The target is the hydrogenase maturation factor HypA from Paucidesulfovibrio: MHEMSLIDSILNILADERSKQNLGKITKVTLQNGKLAGVVTEALLFAWEALTPGTQFEGCEIEVRETPLILRCFSCKKEFEAESAMLAECPECGQEIGHEVVSGREFLIENVEVEDSEGEAGGDTAPTS

The starting nanobody, numbered sequentially along its chain, is: QVKLQESGGGLVQPGESLTLSCAVSVRLSSIVEVGWYRQAPGKQREMVASIDSSGSTDYLDSVKGRFTVSRDNTKNTVKLQMNSLKPEDTAIYYCNAKDFEGFELPEYWGQGTQVTVSS

The predicted pose of the binder on its target:
């Protein structure tokens, strides 16, 4: 996974969303990074620091929330946390293969915080000079 | 939603070449990453080559120097040029794309194309 390209894509999505929604400055972004997403958190943080200076995102805080791998046992249907799909013995019944990934593959923009835009309410606001 | 269609697989002799193509249903220039994966009988699926929106590429060590991934944004295709093919390259080859839908980064998979290098 090329985390520089991933962050570049995220910044473009956020800039487009800010423009479409007439948002104030984006001040914090929270990313969700699942254990099986194939994305390295530290590389994301490095890419953020490299790509945000000199842009509308300068000074914007980033948080990366790592989420666990949750499997559902093929045999007994118990949901359990695993370190990898390859070493996933069910703690209830010992089944080692065929488990369904319930969560942990996702990568997403989980939350975006913005400053309030003075005068952006409901179309009743006088334009600022 | 992204749809992927592979083509170009077949049966070849060792040392021969094949070009795989992946047709992409959305603008290729907006896709975060497109990759080629393969799965041989009895083995796990593995990444073979990838190319991102900036044109940056990555390769499995065993294919480096023999395989080249490229994208053609005007034809909306990603190609895998496979040279100096070996029997160990025999597998089903899948096109994969990672692209944002809203704030999520889902993966999309093609149906796969068989590559067989005779022994």
């Amino acid at each position: 996974m090329h985390e520089m390209s991933l962050i570049d894509s995220i910044l473009n999505i956020l800039a487009d969303e800010r423009s479409k929604q007439n948002l104030g400055k984006i001040t914090k972004v929270t990313l969700q990074n699942g254990k099986l997403a194939g994305v390295v958190t530290e590389a994301l943080l490095f890419a953020w620091e490299a790509l945000t200076p000199g842009t509308q995102f300068e000074g914007c805080e980033i948080e990366v929330r790592e989420t666990p791998l949750i499997l559902r046992c093929f045999s007994c249907k118990k949901e359990f946390e695993a370190e990898s799909a390859m070493l996933a013995e069910c703690p209830e019944c010992g089944q080692e293969i065929g488990h369904e990934v319930v969560s942990g593959r996702e990568f997403l923009i989980e939350n975006v915080e913005v400053e309030d835009s003075e005068g952006e309410a409901g179309g009743d606001t006088a334009p600022t000079s | 939603q992204v749809k992927l269609q592979e083509s170009g697989g077949g049966l070849v002799q060792p040392g021969e070449s094949l070009t795989l193509s992946c047709a992409v249903s959305v603008r290729l220039s907006s896709i975060v990453e497109v990759g080629w994966y393969r799965q041989a009988p009895g083995k796990q699926r593995e990444m073979v080559a990838s190319i991102d929106s900036s044109g940056s590429t990555d390769y499995l060590d065993s294919v480096k120097g023999r395989f080249t991934v490229s994208r053609d944004n005007t034809k909306n295709t990603v190609k895998l040029q496979m040279n100096s093919l070996k029997p160990e390259d025999t597998a089903i080859y899948y096109c994969n794309a990672k692209d944002f839908e809203g704030f999520e980064l889902p993966e999309y998979w093609g149906q796969g194309t068989q590559v067989t290098v005779s022994s």

All structures and binding effects here are computed by a model, and none has been measured.

The first round swaps S54→L in the binder's CDR2, where the serine only grazes target S5. The predicted effect is positive, and this becomes the current lead. Leucine lies against M4, S5 and D8 on the target's N-terminal helix, probably burying surface that serine is too short to cover.

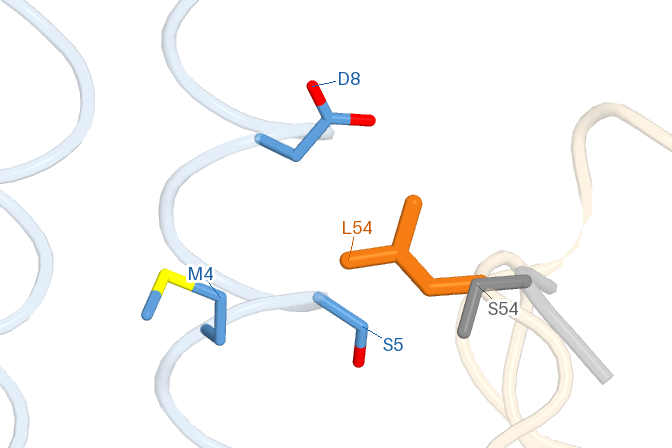
S54→L beside target M4, S5 and D8, with the old side chain gray, the new one orange and target residues blue. The close-ups each come from a single predicted structure, whose polar contacts are dashed; the description keeps to bonds found in a majority of the models.

Next come three CDR3 swaps, F100→L, E104→K and L105→Y. F100 nestles among target L6, S9, I10, I13 and I109, while E104 touches target L108 and S129. L105 contacts target L6 and pairs its backbone with target F107. The variant is predicted to bind far more weakly and is dropped. The model cannot place it reliably. Disrupted hydrophobic packing is a plausible cause, but no single swap can be blamed.

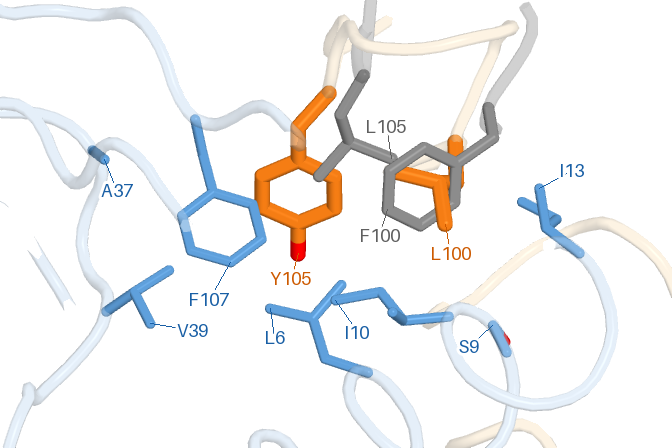
F100→L and L105→Y, with target L6, S9, I10, I13, A37, V39 and F107.

D99→K reverses the charge of a CDR3 residue with no lasting target contact. Predicted binding is about the same, so D99 stays. Lysine finds no partner either, which suggests that charge matters little here.

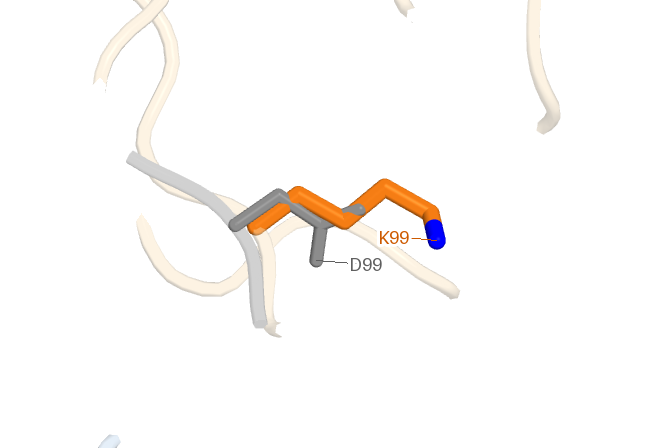
D99→K, with no target residue near enough to draw.

G102→D adds a side chain where CDR3 just brushes target I13. The predicted effect is negative, and glycine is kept. Aspartate makes no steady contact, and binder E104 loses target S129. The loop may need glycine's backbone freedom, or a charge may be unwelcome beside a hydrophobic patch.

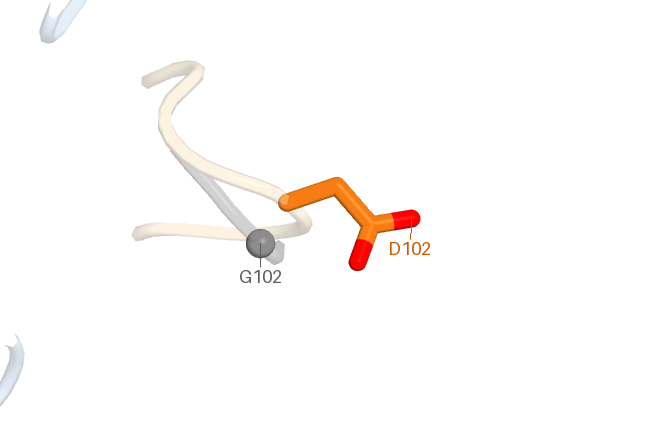
G102→D, with no target residue within drawing range.

F103→V shrinks a CDR3 residue that rests against target I13, I109, V112 and P127 and hydrogen-bonds backbone to backbone with I109. Binding is predicted to be much weaker, and the current lead stands. No dependable bound structure emerges. Valine presumably cannot span the gap between the target's helix and strand as an aromatic ring does.

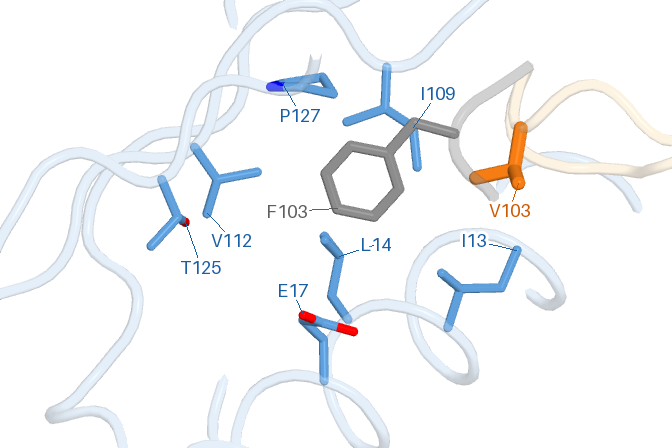
F103→V laid onto the earlier design's pose, with target I13, L14, E17, I109, V112, T125 and P127.

In CDR2, S50→D replaces a serine in marginal contact with target H2. This design is predicted to bind more tightly and takes over as the current lead. Aspartate sits against the histidine and hydrogen-bonds to it, a natural pairing of carboxylate and imidazole. That probably explains the gain, although binder E33 gives up its own bond to H2.

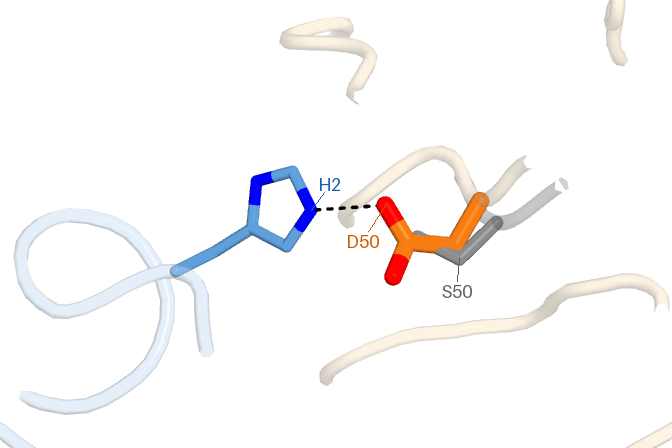
S50→D next to target H2.

D50→L then puts a similarly sized nonpolar side chain in place of that partner for target H2. The predicted effect is negative, so D50 remains. Leucine has no steady contact, and binder D52 also loses hold of the histidine. The site seems to need polar groups more than bulk.

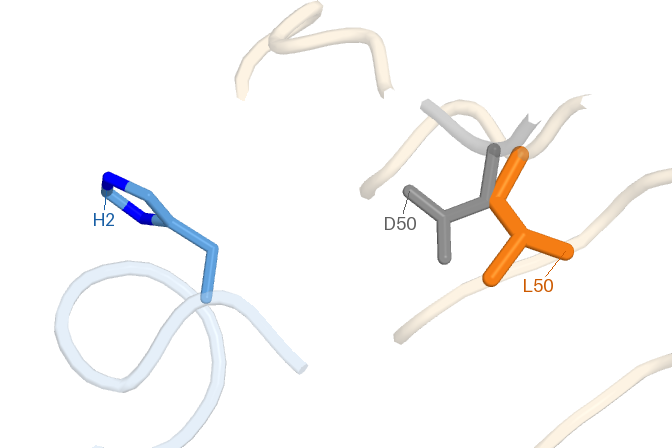
D50→L next to target H2.

The following round combines D50→S with K98→H and P106→K in CDR3. D50 is hydrogen-bonded to target H2, while neither K98 nor P106 steadily touches the target in the current lead. Together they are predicted to tighten binding, and all three are carried forward. H98 now meets target M1, K106 has no steady partner, and S50 again only skims H2. Since serine was the poorer choice at 50 earlier, the CDR3 pair may supply the gain, but neither swap is tested alone.

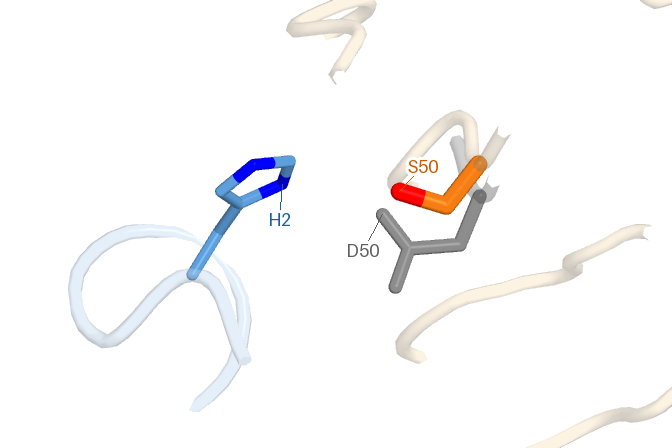
D50→S next to target H2.

V32→F enlarges a CDR1 residue that leans on target L6 and makes a backbone hydrogen bond to target S5. The predicted effect is strongly negative, and valine is retained. Phenylalanine touches S5 and L6, but the hydrogen bond is gone. The ring is probably too large to let CDR1 sit close to the helix.

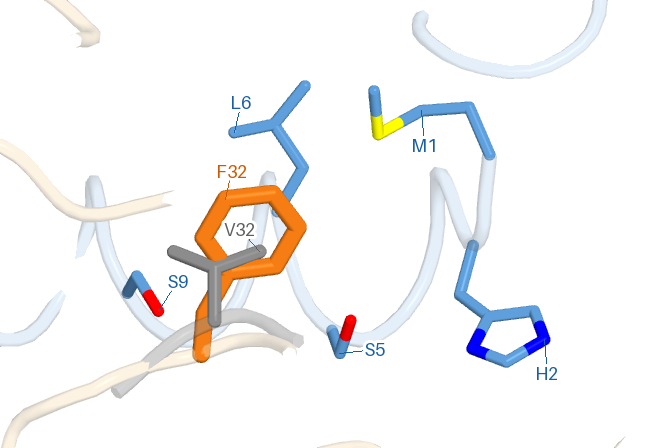
V32→F among target M1, H2, S5, L6 and S9.

D52→L removes a CDR2 carboxylate that hydrogen-bonds to target H2 and touches target S5. The model predicts weaker binding, so the aspartate stays. Leucine still contacts H2 but cannot hydrogen-bond to it, and a new bond from binder S53 to target S5 apparently does not compensate.

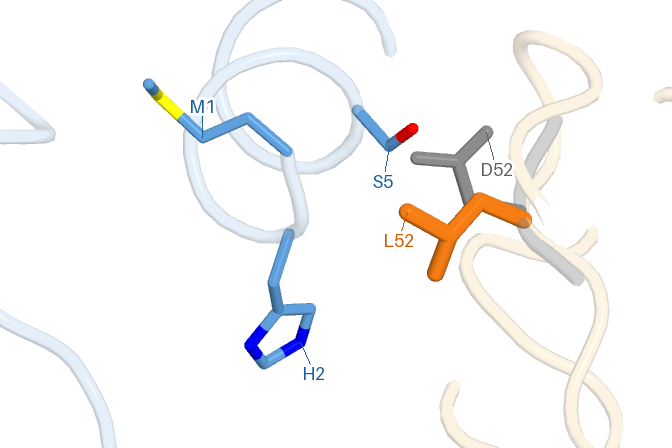
D52→L with target M1, H2 and S5.

D58→S shortens another CDR2 aspartate, this one at the fringe of target H2. The predicted effect is neutral, and the swap is not kept. Serine does hydrogen-bond to the histidine, so the contacts alone do not explain the lack of gain.

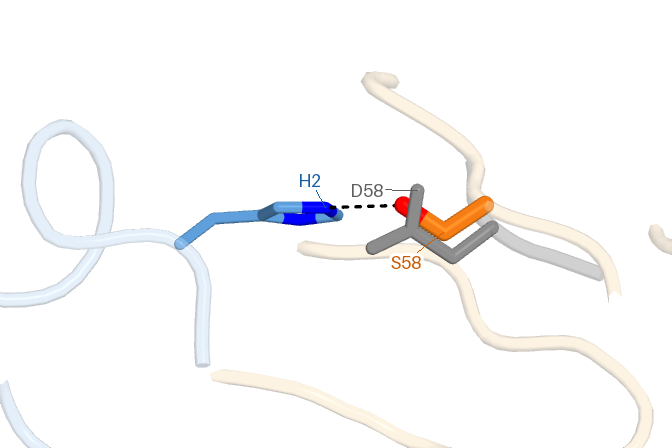
D58→S near target H2.

Next door, T57→I alters a binder residue that scarcely reaches target H2. Predicted binding hardly moves, and the current lead is unchanged. Isoleucine makes no steady contact, so its extra hydrophobic surface probably goes unused.

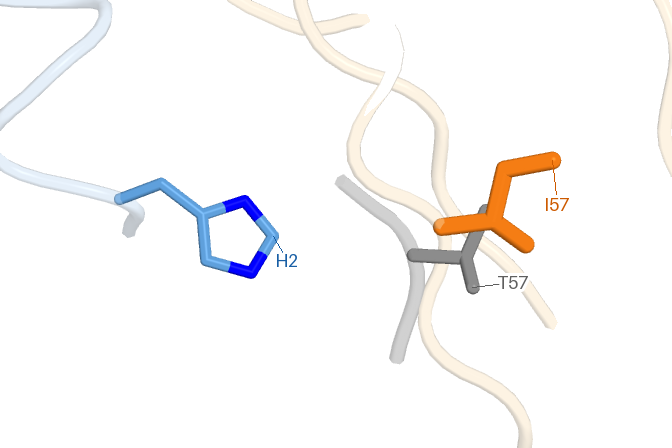
T57→I near target H2.

V32→P, S53→Y and L54→R arrive together, all facing the target helix. V32 bonds to target S5 and touches L6, S53 lightly contacts target S5 and D8, and L54 covers target M4, S5 and D8. The combination is predicted to bind more weakly and is set aside. Y53 hydrogen-bonds to target D8 and R54 forms a salt bridge with it. However, the backbone bond at binder position 32 and the leucine's packing disappear, and binder F100 loses target L6. Those losses may outweigh the new polar contacts, though the swaps cannot be judged separately.

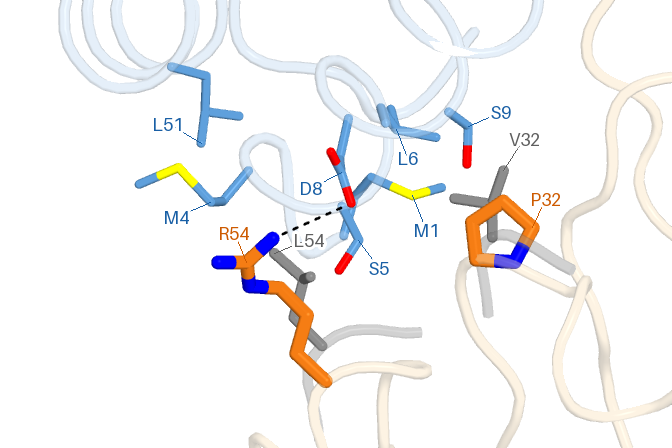
V32→P and L54→R, with target M1, M4, S5, L6, D8, S9 and L51.

F103→Y adds a hydroxyl to the CDR3 ring, which at this stage touches target I13, E17, I109, P127 and T128. Predicted binding is essentially unchanged, and phenylalanine stays. Tyrosine keeps the helix and strand contacts, including the backbone bond to target I109, and gains a hydrogen bond to E17 while losing P127 and T128. Set beside the valine result, this suggests that the large ring is what counts.

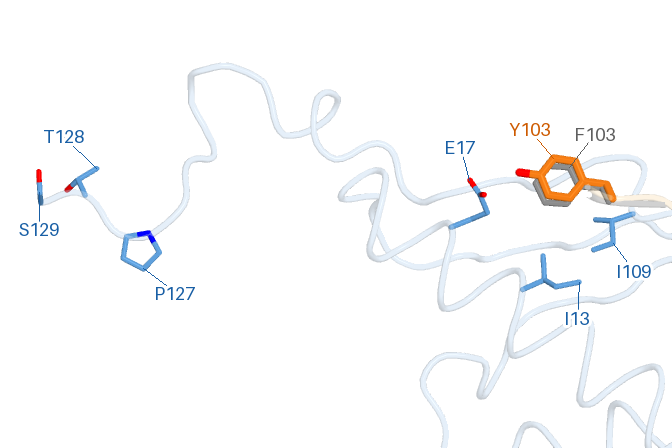
F103→Y with target I13, E17, I109, P127, T128 and S129.

Another round joins V32→T, S56→L and G102→I. V32 holds target S5 and L6, while S56 is at the edge of target H2 and G102 at the edge of target I13. The predicted effect is negative, and none is adopted. T32 touches target S5 and L6 and hydrogen-bonds to S9, but lacks the backbone bond to S5. L56 has no steady contact, and I102 gets no better purchase on I13. Losing that backbone bond or the glycine would fit earlier rounds, but the cause is not isolated.

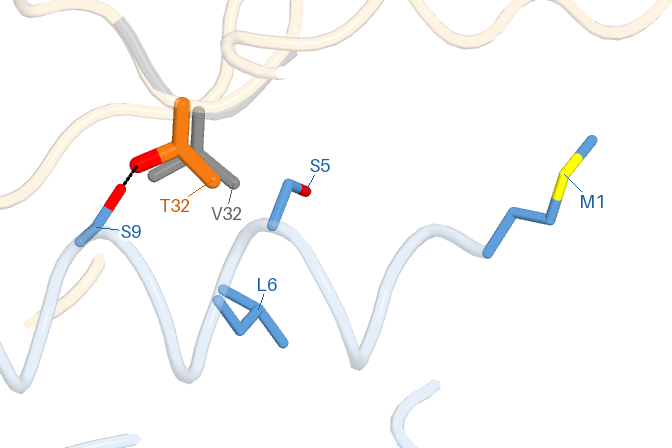
V32→T with target M1, S5, L6 and S9.

The best design overall carries S54→L, K98→H and P106→K. It is predicted to bind far more tightly than the starting nanobody, with a confidently modelled interface: QVKLQESGGGLVQPGESLTLSCAVSVRLSSIVEVGWYRQAPGKQREMVASIDSLGSTDYLDSVKGRFTVSRDNTKNTVKLQMNSLKPEDTAIYYCNAHDFEGFELKEYWGQGTQVTVSS

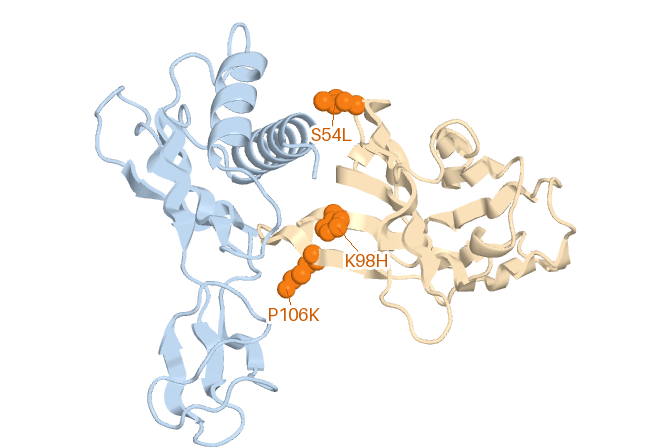
The whole final complex, with the target pale blue, the binder pale orange and side chains that differ from the start as orange spheres.

For this target, the predictions favor a hydrophobic CDR3 laid across the N-terminal helix and the strand at F107 to I109. Binder F100 fills the patch formed by target L6, I10, I13 and F107, while binder positions 103 and 105 pair their backbones with the strand. Position 103 wants an aromatic ring, phenylalanine or tyrosine. Along the helix, the model favors a compact valine at binder 32, with its backbone bond to target S5, and a leucine at 54. Target H2 prefers polar partners, supplied by binder D52 and E33 or, in an earlier lead, D50. Binder H98 against target M1 belongs to the best combination, though its own contribution is uncertain.

The binder changes to avoid are a small side chain at 103, a bulky ring at 32, aspartate in place of G102, and leucine in place of the aspartates that bond to target H2. The swaps tried at 57, 58 and 99 make little predicted difference, and an added hydrogen bond or salt bridge does not by itself promise tighter predicted binding.